# Fitting a helical minibinder to the ferric uptake regulation protein

This site poses a problem of mixed chemistry. On the ferric uptake regulation protein from Gammaproteobacteria, proline and tyrosine rings share a largely helical surface with arginines, threonines and a glutamate. A binder has to cover the nonpolar parts while finding partners for any polar groups it takes out of water.

Target sequence: MSMDNLAFESGHNHQHCIDQALQQARTLCKERQQRLTPVRELVLKLIWQSHQPIGAYELLPALAEAGFNSAPPTVYRALEFLQEQGFVHRIASLNAFVGCPHPEDKHQGYFLICRNCHSTSELESAPVHETLKQSAAELGFSIEQETIEVTGLCPNCRNREGSDA

Starting minibinder, 90 residues: QSLADLTDKEKVENVYRAFALEDDEAILEAAGGNPELARILYEGYQAYRRRQEEVEREYADGDAADEEAALAVIDQELSEFMMRQFRRFQ

In silico complex, binder last:
């Protein structure tokens, strides 16, 4: 059992994760000479506050509540920036977004997605990537982008299907 | 779903969603299956994106609130443009 694996665990301090993600974004934007505007910061915060991947349209009411222009282009511009900086990942099969815990290493995420509660964890990717790289090289194919999303049951939902909760 | 069943706001929201997906099939569906309308919406969206980028460059070292106000004008113009195109193609 991995001692560093907090995936799918209930009861972690979610506010702490949010605070860390926001501080990372401020630091990285300063280092990269990028502007983390109040709208961009709020969108990132809302994505991290969500316990499941959140869609762009679902962010509109919270922007309005905070006094920002809540038109869809405002959200999509912010999401485009956050993706470009590596702060969020888009989950293509859900058309939704999750926060990236390692934005310093701009990367494409590999995801495990619970079909029941939609909780999402980023998979440790190195062995999978090396297998794909080798297979592609045998065909002379140059990999430019990977999208890997795996649907299943998280431990909590698997336990509920195996017991009367 | 037929365009006739949607409000103007819903039509515009479907277009924004389709462009966020960068999916030609979704763009055509948001245009009610009409390829000429889809092309017009796509070209109009790209023109407004260029204007948005110009505002972002202009305000790069300015007040974020002033930038958001300028972008809100462009956002409204894009929505009005889309509504006009939907009415033309009814």
């Amino acid at each position: 059992m991995s001692m560093d694996n907090l995936a799918f665990e209930s009861g972690h301090n979610h506010q702490h994760c949010i605070d860390q993600a926001l501080q990372q974004a401020r630091t990285l934007c300063k280092e990269r000479q990028q502007r983390l505007t109040p709208v961009r910061e709020l969108v990132l915060k809302l994505i991290w506050q969500s316990h499941q991947p959140i869609g762009a349209y679902e962010l509109l009411p919270a922007l309005a509540e905070a006094g920002f222009n809540s038109a869809p282009p405002t959200v999509y511009r912010a999401l485009e920036f956050l993706q470009e900086q590596g702060f969020v990942h888009r989950i293509a099969s859900l058309n939704a977004f999750v926060g990236c815990p390692h934005p310093e290493d701009k990367h494409q995420g590999y995801f495990l997605i619970c079909r029941n509660c939609h909780s999402t964890s980023e998979l440790e990717s190195a062995p999978v990537h090396e297998t794909l790289k080798q297979s592609a090289a045998e065909l002379g194919f140059s990999i430019e982008q990977e999208t890997i999303e795996v649907t299943g049951l998280c431990p909590n939902c698997r336990n509920r299907e195996g017991s009367d909760a | 779903q037929s365009l006739a069943d949607l409000t103007d706001k819903e039509k515009v929201e479907n277009v924004y969603r389709a462009f966020a997906l960068e999916d030609d099939e979704a763009i055509l569906e948001a245009a009610g299956g009409n390829p000429e309308l889809a092309r017009i919406l796509y070209e109009g969206y790209q023109a407004y994106r260029r204007r948005q980028e110009e505002v972002e460059r202009e305000y790069a070292d300015g007040d974020a609130a002033d930038e958001e106000a300028a972008l809100a004008v462009i956002d409204q113009e894009l929505s009005e443009f889309m509504m006009r195109q939907f009415r033309r193609f009814q």

In the starting model, the binder's helix 1 lays Glu13 against target Tyr57, Tyr16 against target Pro72 and Pro73, and Ala20 against target Tyr76. From helix 3, Arg49 pairs with target Glu80, Gln52 meets target Arg77, and Tyr59 makes a backbone hydrogen bond with target Arg35. From helix 4, Glu67 and Asp75 form salt bridges with target Arg35 and Arg77, respectively.

Each step mutates the binder, starting from the best design so far, and is compared with that design. All structures and outcomes here are computed predictions, and none has been tested in an experiment.

## Step 1: Tyr16→Ala

With Tyr16→Ala, binding to the target holds about steady, per the model. The helix 1 tyrosine lies against target Pro72 and Pro73, whereas alanine meets Pro72 and Tyr76. Binder Val12, Arg17 and Leu21 gain contacts with target Pro72, Tyr76 and Arg90, respectively, which may offset the missing ring. The mutation is not carried forward.

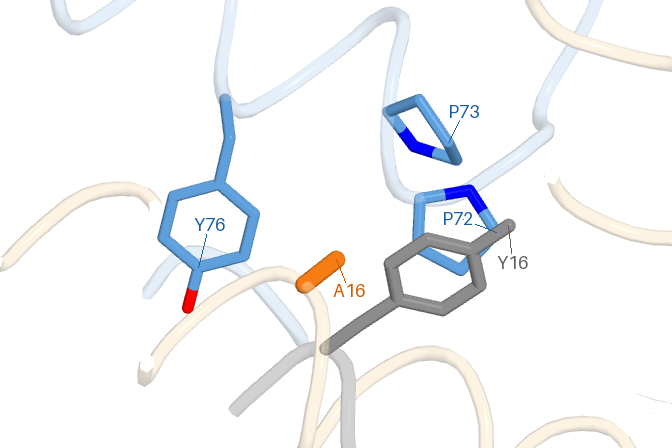
Tyr16→Ala near target Pro72, Pro73 and Tyr76, with the old side chain gray, the new one orange and target residues blue. Throughout, dashed lines are the polar contacts of just the one model drawn; some don't hold up in repeat predictions, and the text doesn't count them.

## Step 2: Glu13→Lys and Tyr16→Asp

What Glu13→Lys and Tyr16→Asp do to predicted binding is weaken it. The original helix 1 residues cover target Tyr57, Pro72 and Pro73, and the mutant cannot be placed reliably. A carboxylate against proline rings could be costly to dehydrate, but its effect cannot be separated from the charge reversal at position 13. Both mutations are dropped.

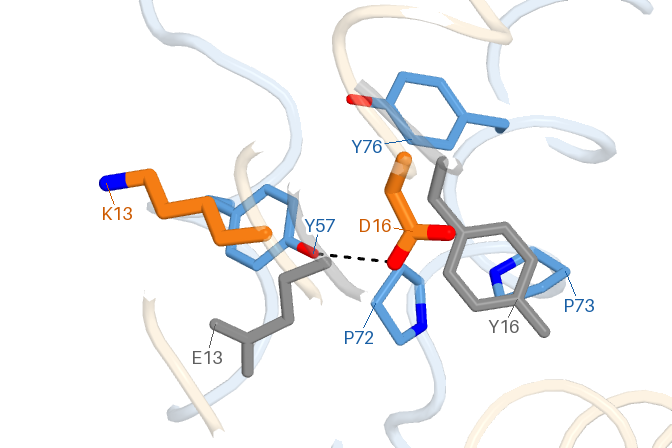
Glu13→Lys and Tyr16→Asp with target Tyr57, Pro72, Pro73 and Tyr76.

## Step 3: Leu71→Trp

With Leu71→Trp in place, the binder is expected to bind the target worse. Leucine on helix 4 rests against target Arg77. Tryptophan can stack on arginine in principle, but here the model finds no dependable arrangement of the complex. The indole may simply be too large for the space. Leu71 stays.

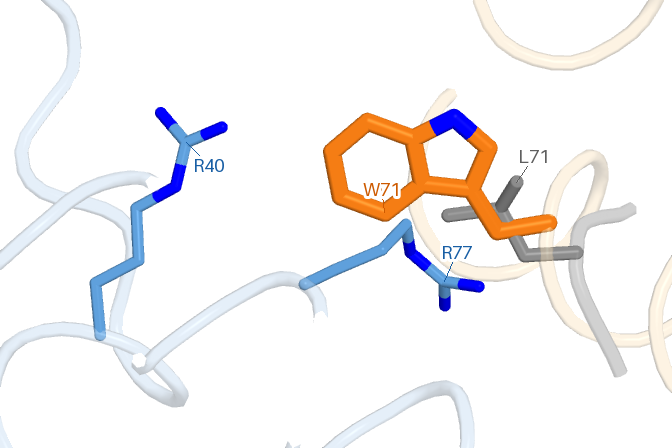
Leu71→Trp beside target Arg40 and Arg77.

## Step 4: Glu13→Leu and Asp75→Tyr

Introduce Glu13→Leu and Asp75→Tyr, and the result is a decline in predicted binding. Beforehand, binder Glu13 touches target Tyr57, while Asp75 sits against target Pro73 and pairs with Arg77. The new contacts are too uncertain to read. Tyrosine cannot supply that salt bridge, a plausible cost, though either mutation could contribute. Neither is kept.

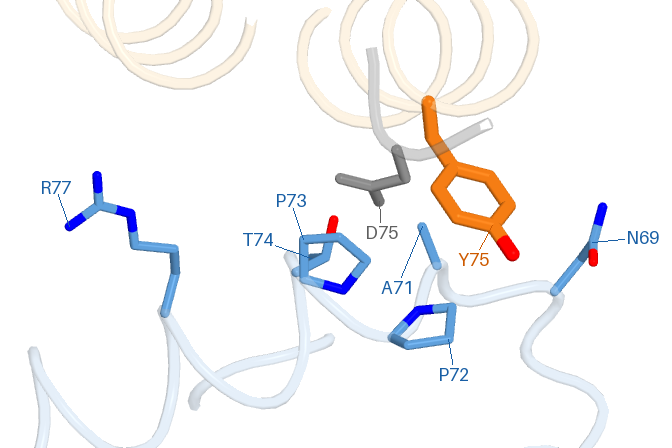
Asp75→Tyr among target Asn69, Ala71, Pro72, Pro73, Thr74 and Arg77.

## Step 5: Glu56→Gln

Modelled binding with Glu56→Gln holds roughly level. The helix 3 glutamate only grazes target Arg77, and glutamine brushes target Arg40 and Arg77. Since a neutral amide of similar shape serves about as well, the negative charge seems to add little here. The design retains Glu56.

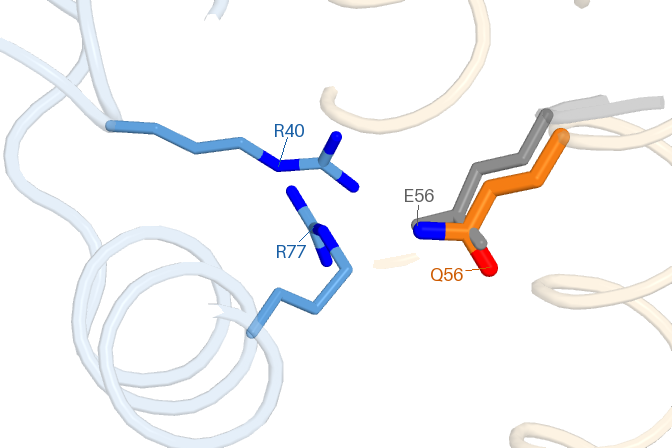
Glu56→Gln near target Arg40 and Arg77.

## Step 6: Tyr59→Phe and Glu67→Arg

When Tyr59→Phe and Glu67→Arg are modelled, the complex is strongly destabilized. Both original residues engage target Arg35, Tyr59 through a backbone hydrogen bond and Glu67 through a salt bridge. No trustworthy placement emerges for the mutant. Repulsion between arginines is a reasonable suspect, but the loss of the tyrosine hydroxyl is not tested separately. Both mutations are discarded.

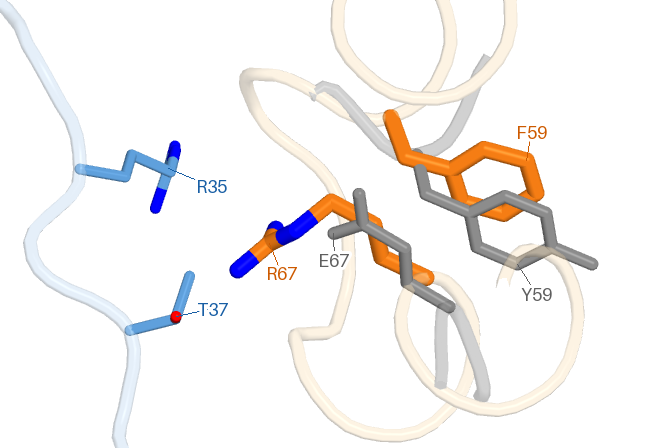
Tyr59→Phe and Glu67→Arg with target Arg35 and Thr37.

## Step 7: Lys9→Leu

With Lys9→Leu, binding to the target rises, per the model. Lysine on helix 1 has no lasting contact, whereas leucine settles against target Tyr57 and Pro72. A branched hydrocarbon can cover these rings without burying a charge, which probably explains the gain.

Nearby, binder Glu10 now meets target Tyr57, Val12 meets target Pro72, and Glu13 hydrogen-bonds to target Tyr76. On helix 3, Gln52 loses target Arg77 and Tyr59 loses its backbone bond with target Arg35. Leu9 is carried forward.

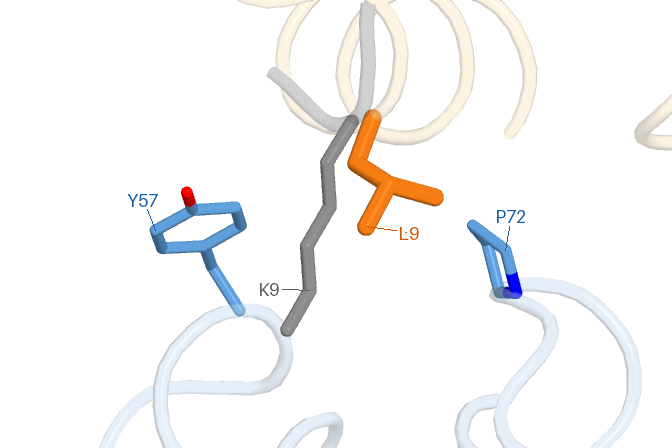
Lys9→Leu with target Tyr57 and Pro72, the old binder superimposed on the new pose.

## Step 8: Glu67→Asp

The predicted effect of Glu67→Asp is to weaken binding. Either acid on helix 4 forms the salt bridge with target Arg35, but the surroundings change. Binder Tyr48 loses its contact with target Pro73 and its hydrogen bond to Arg77, and Ala64 leaves target Arg35, while Leu78 gains target Pro73. Keeping the bridge with a shorter side chain may shift the binder at the expense of other contacts. Glu67 stays.

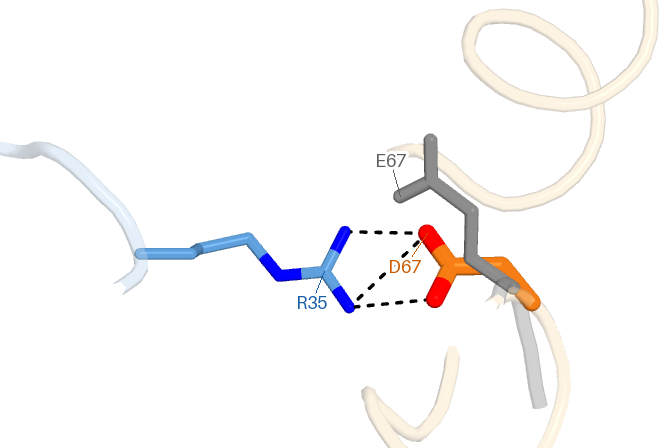
Glu67→Asp beside target Arg35.

## Step 9: Asp75→Glu

With Asp75→Glu in place, the binder is predicted to bind less well. Aspartate fits against target Pro73 and Thr74, hydrogen-bonds to Thr74 and pairs with Arg77. The glutamate variant's position on the target is unresolved. Because charge is conserved, the result suggests that side-chain length matters here. The mutation is set aside.

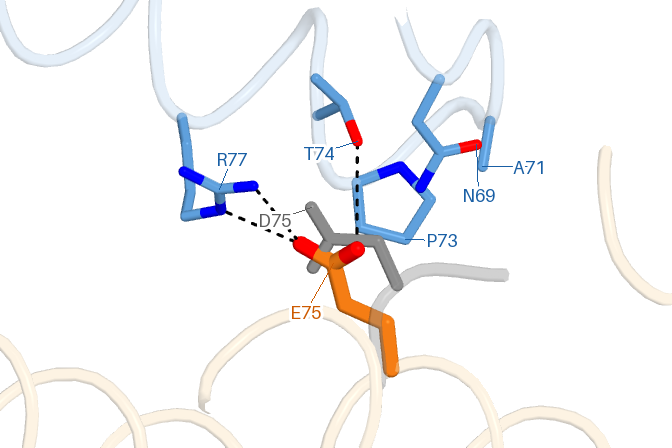
Asp75→Glu among target Asn69, Ala71, Pro73, Thr74 and Arg77.

## Step 10: Glu68→Asp

Introduce Glu68→Asp and what follows is an improvement in computed binding. Glutamate on helix 4 simply leans on target Val39. Aspartate touches both Thr37 and Val39 of the target, with hydrogen bonds to Thr37 and the Val39 backbone. The shorter side chain appears to put its carboxylate at the start of a target helix, where backbone NH groups often lack partners.

Binder Gln52 regains target Arg77, Tyr59 recovers its backbone bond with target Arg35, and Ala64 moves from target Arg35 to Thr37. Asp68 joins Leu9 in the best design so far.

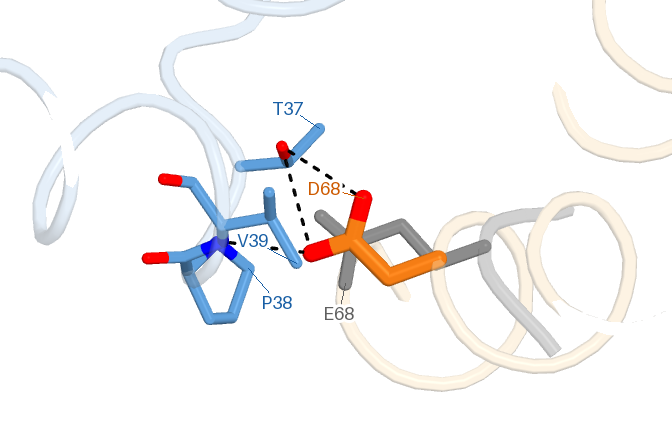
Glu68→Asp with target Thr37, Pro38 and Val39.

## Step 11: Ala65→Arg and Asp75→Glu

Predicted binding with Ala65→Arg and Asp75→Glu worsens sharply. On helix 4, alanine skims target Pro38, while arginine finds no stable partner. Glu75 this time retains the aspartate's interactions with target Pro73, Thr74 and Arg77. Binder Tyr16 gains target Pro72 and Asp68 gains a salt bridge with target Arg77, while Leu78 loses target Pro73.

These contacts do not explain so large a decline. Glu75 is unfavorable alone in step 9, but Arg65 may add its own cost. Neither is kept.

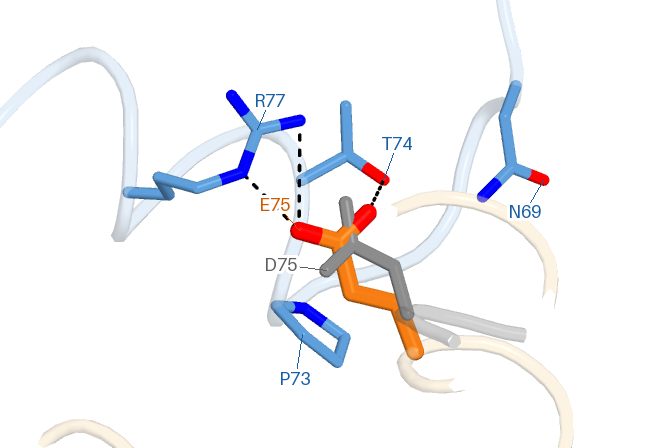
Asp75→Glu with target Asn69, Pro73, Thr74 and Arg77.

## Step 12: Glu56→Arg

When Glu56→Arg is modelled, the complex becomes much less stable. Glutamate at this stage lightly touches target Arg40, and arginine only grazes target Arg77. Farther away, binder Glu13 loses its packing against target Tyr76, Ala64 leaves target Thr37, and Asp68 loses its hydrogen bond to that threonine. Given that glutamine is tolerated in step 5, a bulky positive group near the target's arginines is a likelier cause than the missing acid. Glu56 stays.

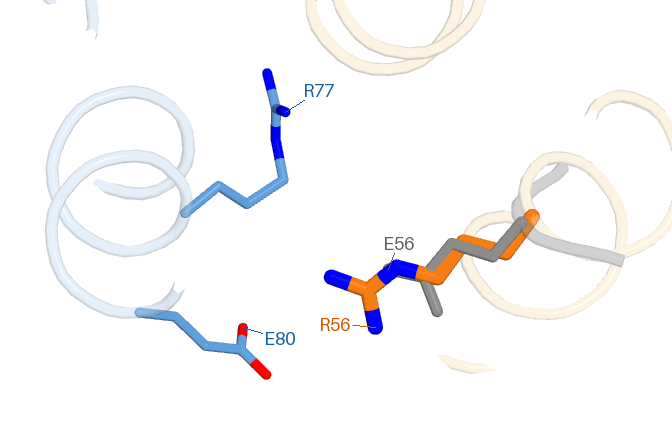
Glu56→Arg with target Arg77 and Glu80, the old binder superimposed on the new pose.

## Step 13: Tyr48→Leu

With Tyr48→Leu, binding to the target drops, per the model. The helix 3 tyrosine lies against target Pro73, which leucine hardly reaches, and binder Leu78 also loses that proline. Aromatic rings pair well with proline, so reach and shape may matter more here than hydrophobicity alone. Tyr48 is retained.

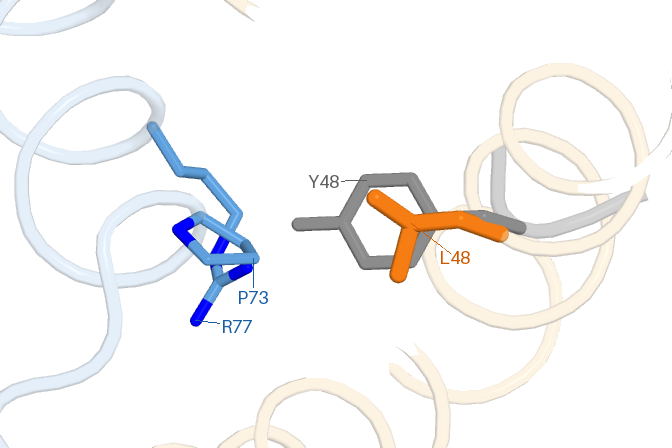
Tyr48→Leu near target Pro73 and Arg77.

## Step 14: Glu13→Asn

What Glu13→Asn does to predicted binding is strengthen it. Both residues sit against target Tyr57 and Tyr76 and hydrogen-bond to Tyr76, so the direct contacts do not explain the difference. A compact neutral amide may cost less to shield from water than a carboxylate.

Binder Leu9 also reaches target Leu60, and Ala60 gains a backbone hydrogen bond with target Arg35, although Asp68 loses its bond to target Thr37. Asn13 is carried forward.

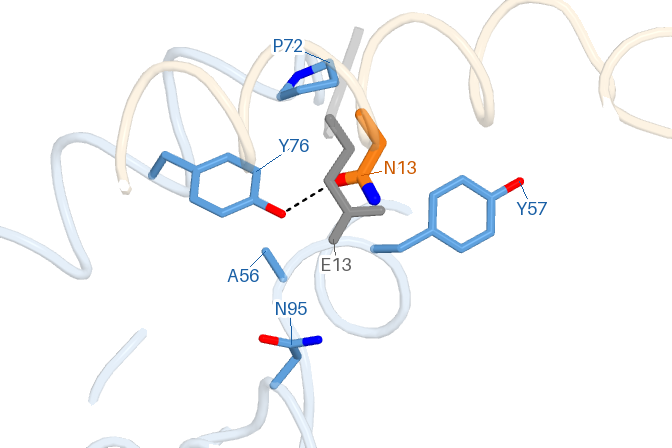
Glu13→Asn among target Ala56, Tyr57, Pro72, Tyr76 and Asn95.

## Step 15: Tyr16→Phe and Ala20→Met

With Tyr16→Phe and Ala20→Met in place, the binder is expected to bind the target better. Phenylalanine preserves the tyrosine's current contacts with target Pro73 and Tyr76. One turn along helix 1, alanine by now has no persistent partner, whereas methionine reaches target Tyr76, Leu79 and Phe97.

Binder Asp68 regains its packing and hydrogen bond with target Thr37, and Ala60 loses its backbone bond with target Arg35. Covering the hydrophobic patch is an attractive explanation, but removing the hydroxyl at position 16 could also matter. The mutations are kept as a pair.

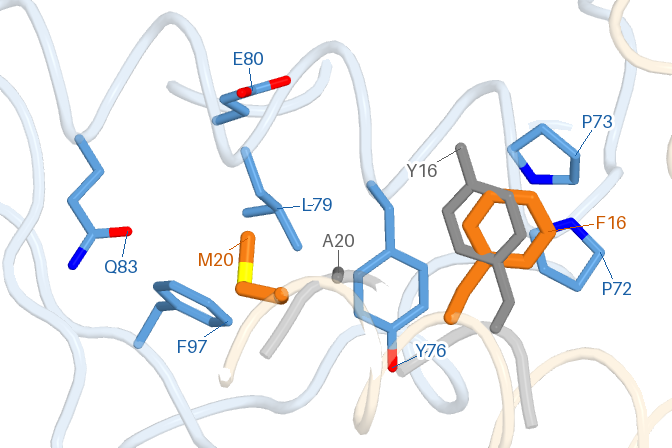
Tyr16→Phe and Ala20→Met with target Pro72, Pro73, Tyr76, Leu79 and Phe97.

## Step 16: Gly62→Ala

Introducing Gly62→Ala gives no clear shift in predicted binding. In the loop between binder helices 3 and 4, either residue makes a backbone hydrogen bond with target Arg35. That bond needs no side chain, and the added methyl seems to be accommodated without benefit. Gly62 stays.

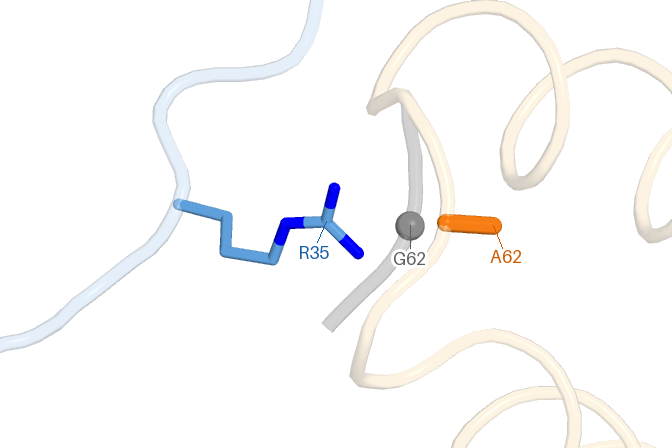
Gly62→Ala beside target Arg35.

## Step 17: Asp63→Pro

Computed binding with Asp63→Pro holds about level. In the same loop, aspartate and proline each make only glancing contact with target Arg35. Binder Met20 loses target Leu79, with no evident overall cost. This position apparently tolerates losing both charge and flexibility. The mutation is not adopted.

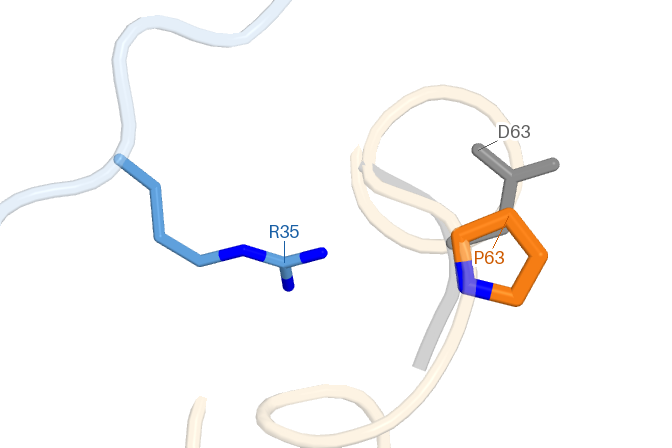
Asp63→Pro near target Arg35.

## Step 18: Thr7→Ser

When Thr7→Ser is modelled, the complex is essentially unaffected. Both residues, in the loop before helix 1, sit at the fringe of target Tyr57. Serine keeps the hydroxyl and removes a methyl that probably contributes little to the interface. Thr7 stays.

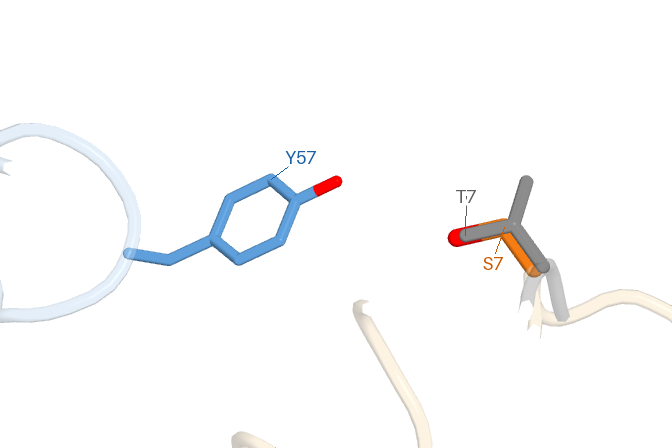
Thr7→Ser near target Tyr57.

## The final design

The best design overall comes from step 15 and carries Lys9→Leu, Glu13→Asn, Tyr16→Phe, Ala20→Met and Glu68→Asp. It is predicted to bind far better than the start, and its interface is modelled with confidence.

Final sequence: QSLADLTDLEKVNNVFRAFMLEDDEAILEAAGGNPELARILYEGYQAYRRRQEEVEREYADGDAADEDAALAVIDQELSEFMMRQFRRFQ

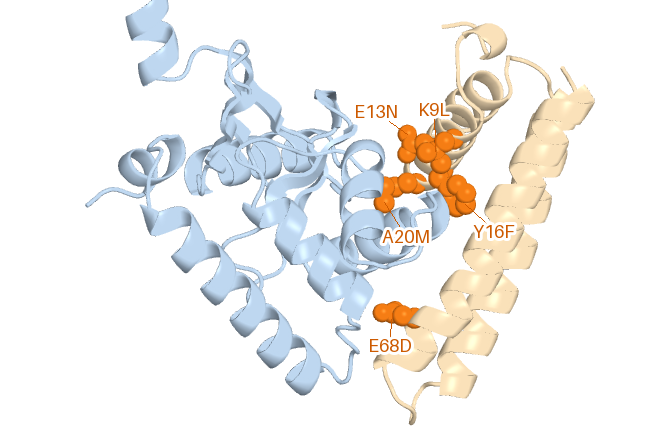
The final complex, with the target pale blue, the binder pale orange and side chains that differ from the start as orange spheres.

## What this target wants from a binder

Along binder helix 1, the predictions favor uncharged side chains at several positions facing the target's rings. Leu9 covers target Tyr57, Leu60 and Pro72, and Asn13 offers a neutral hydrogen-bonding partner to target Tyr76. Aromatic Phe16 and long, flexible Met20, supported only as a pair, extend the coverage over target Pro73, Tyr76, Leu79 and Phe97.

Along helix 4, they favor acids of particular lengths: glutamate at 67 for target Arg35, aspartate at 68 for target Thr37 and the Val39 backbone, and aspartate at 75 for target Thr74 and Arg77. On helix 3, they prefer tyrosine to leucine at 48, where it ends up hydrogen-bonded to target Arg77. Binder Arg49 pairs with target Glu80, though it is never varied.

The models argue against arginine at binder position 56, tryptophan at 71, and treating aspartate and glutamate as interchangeable. They also disfavor Lys13 with Asp16, Leu13 with Tyr75, Phe59 with Arg67, and Arg65 with Glu75. The substitutions tried at loop positions 7, 62 and 63 make little predicted difference.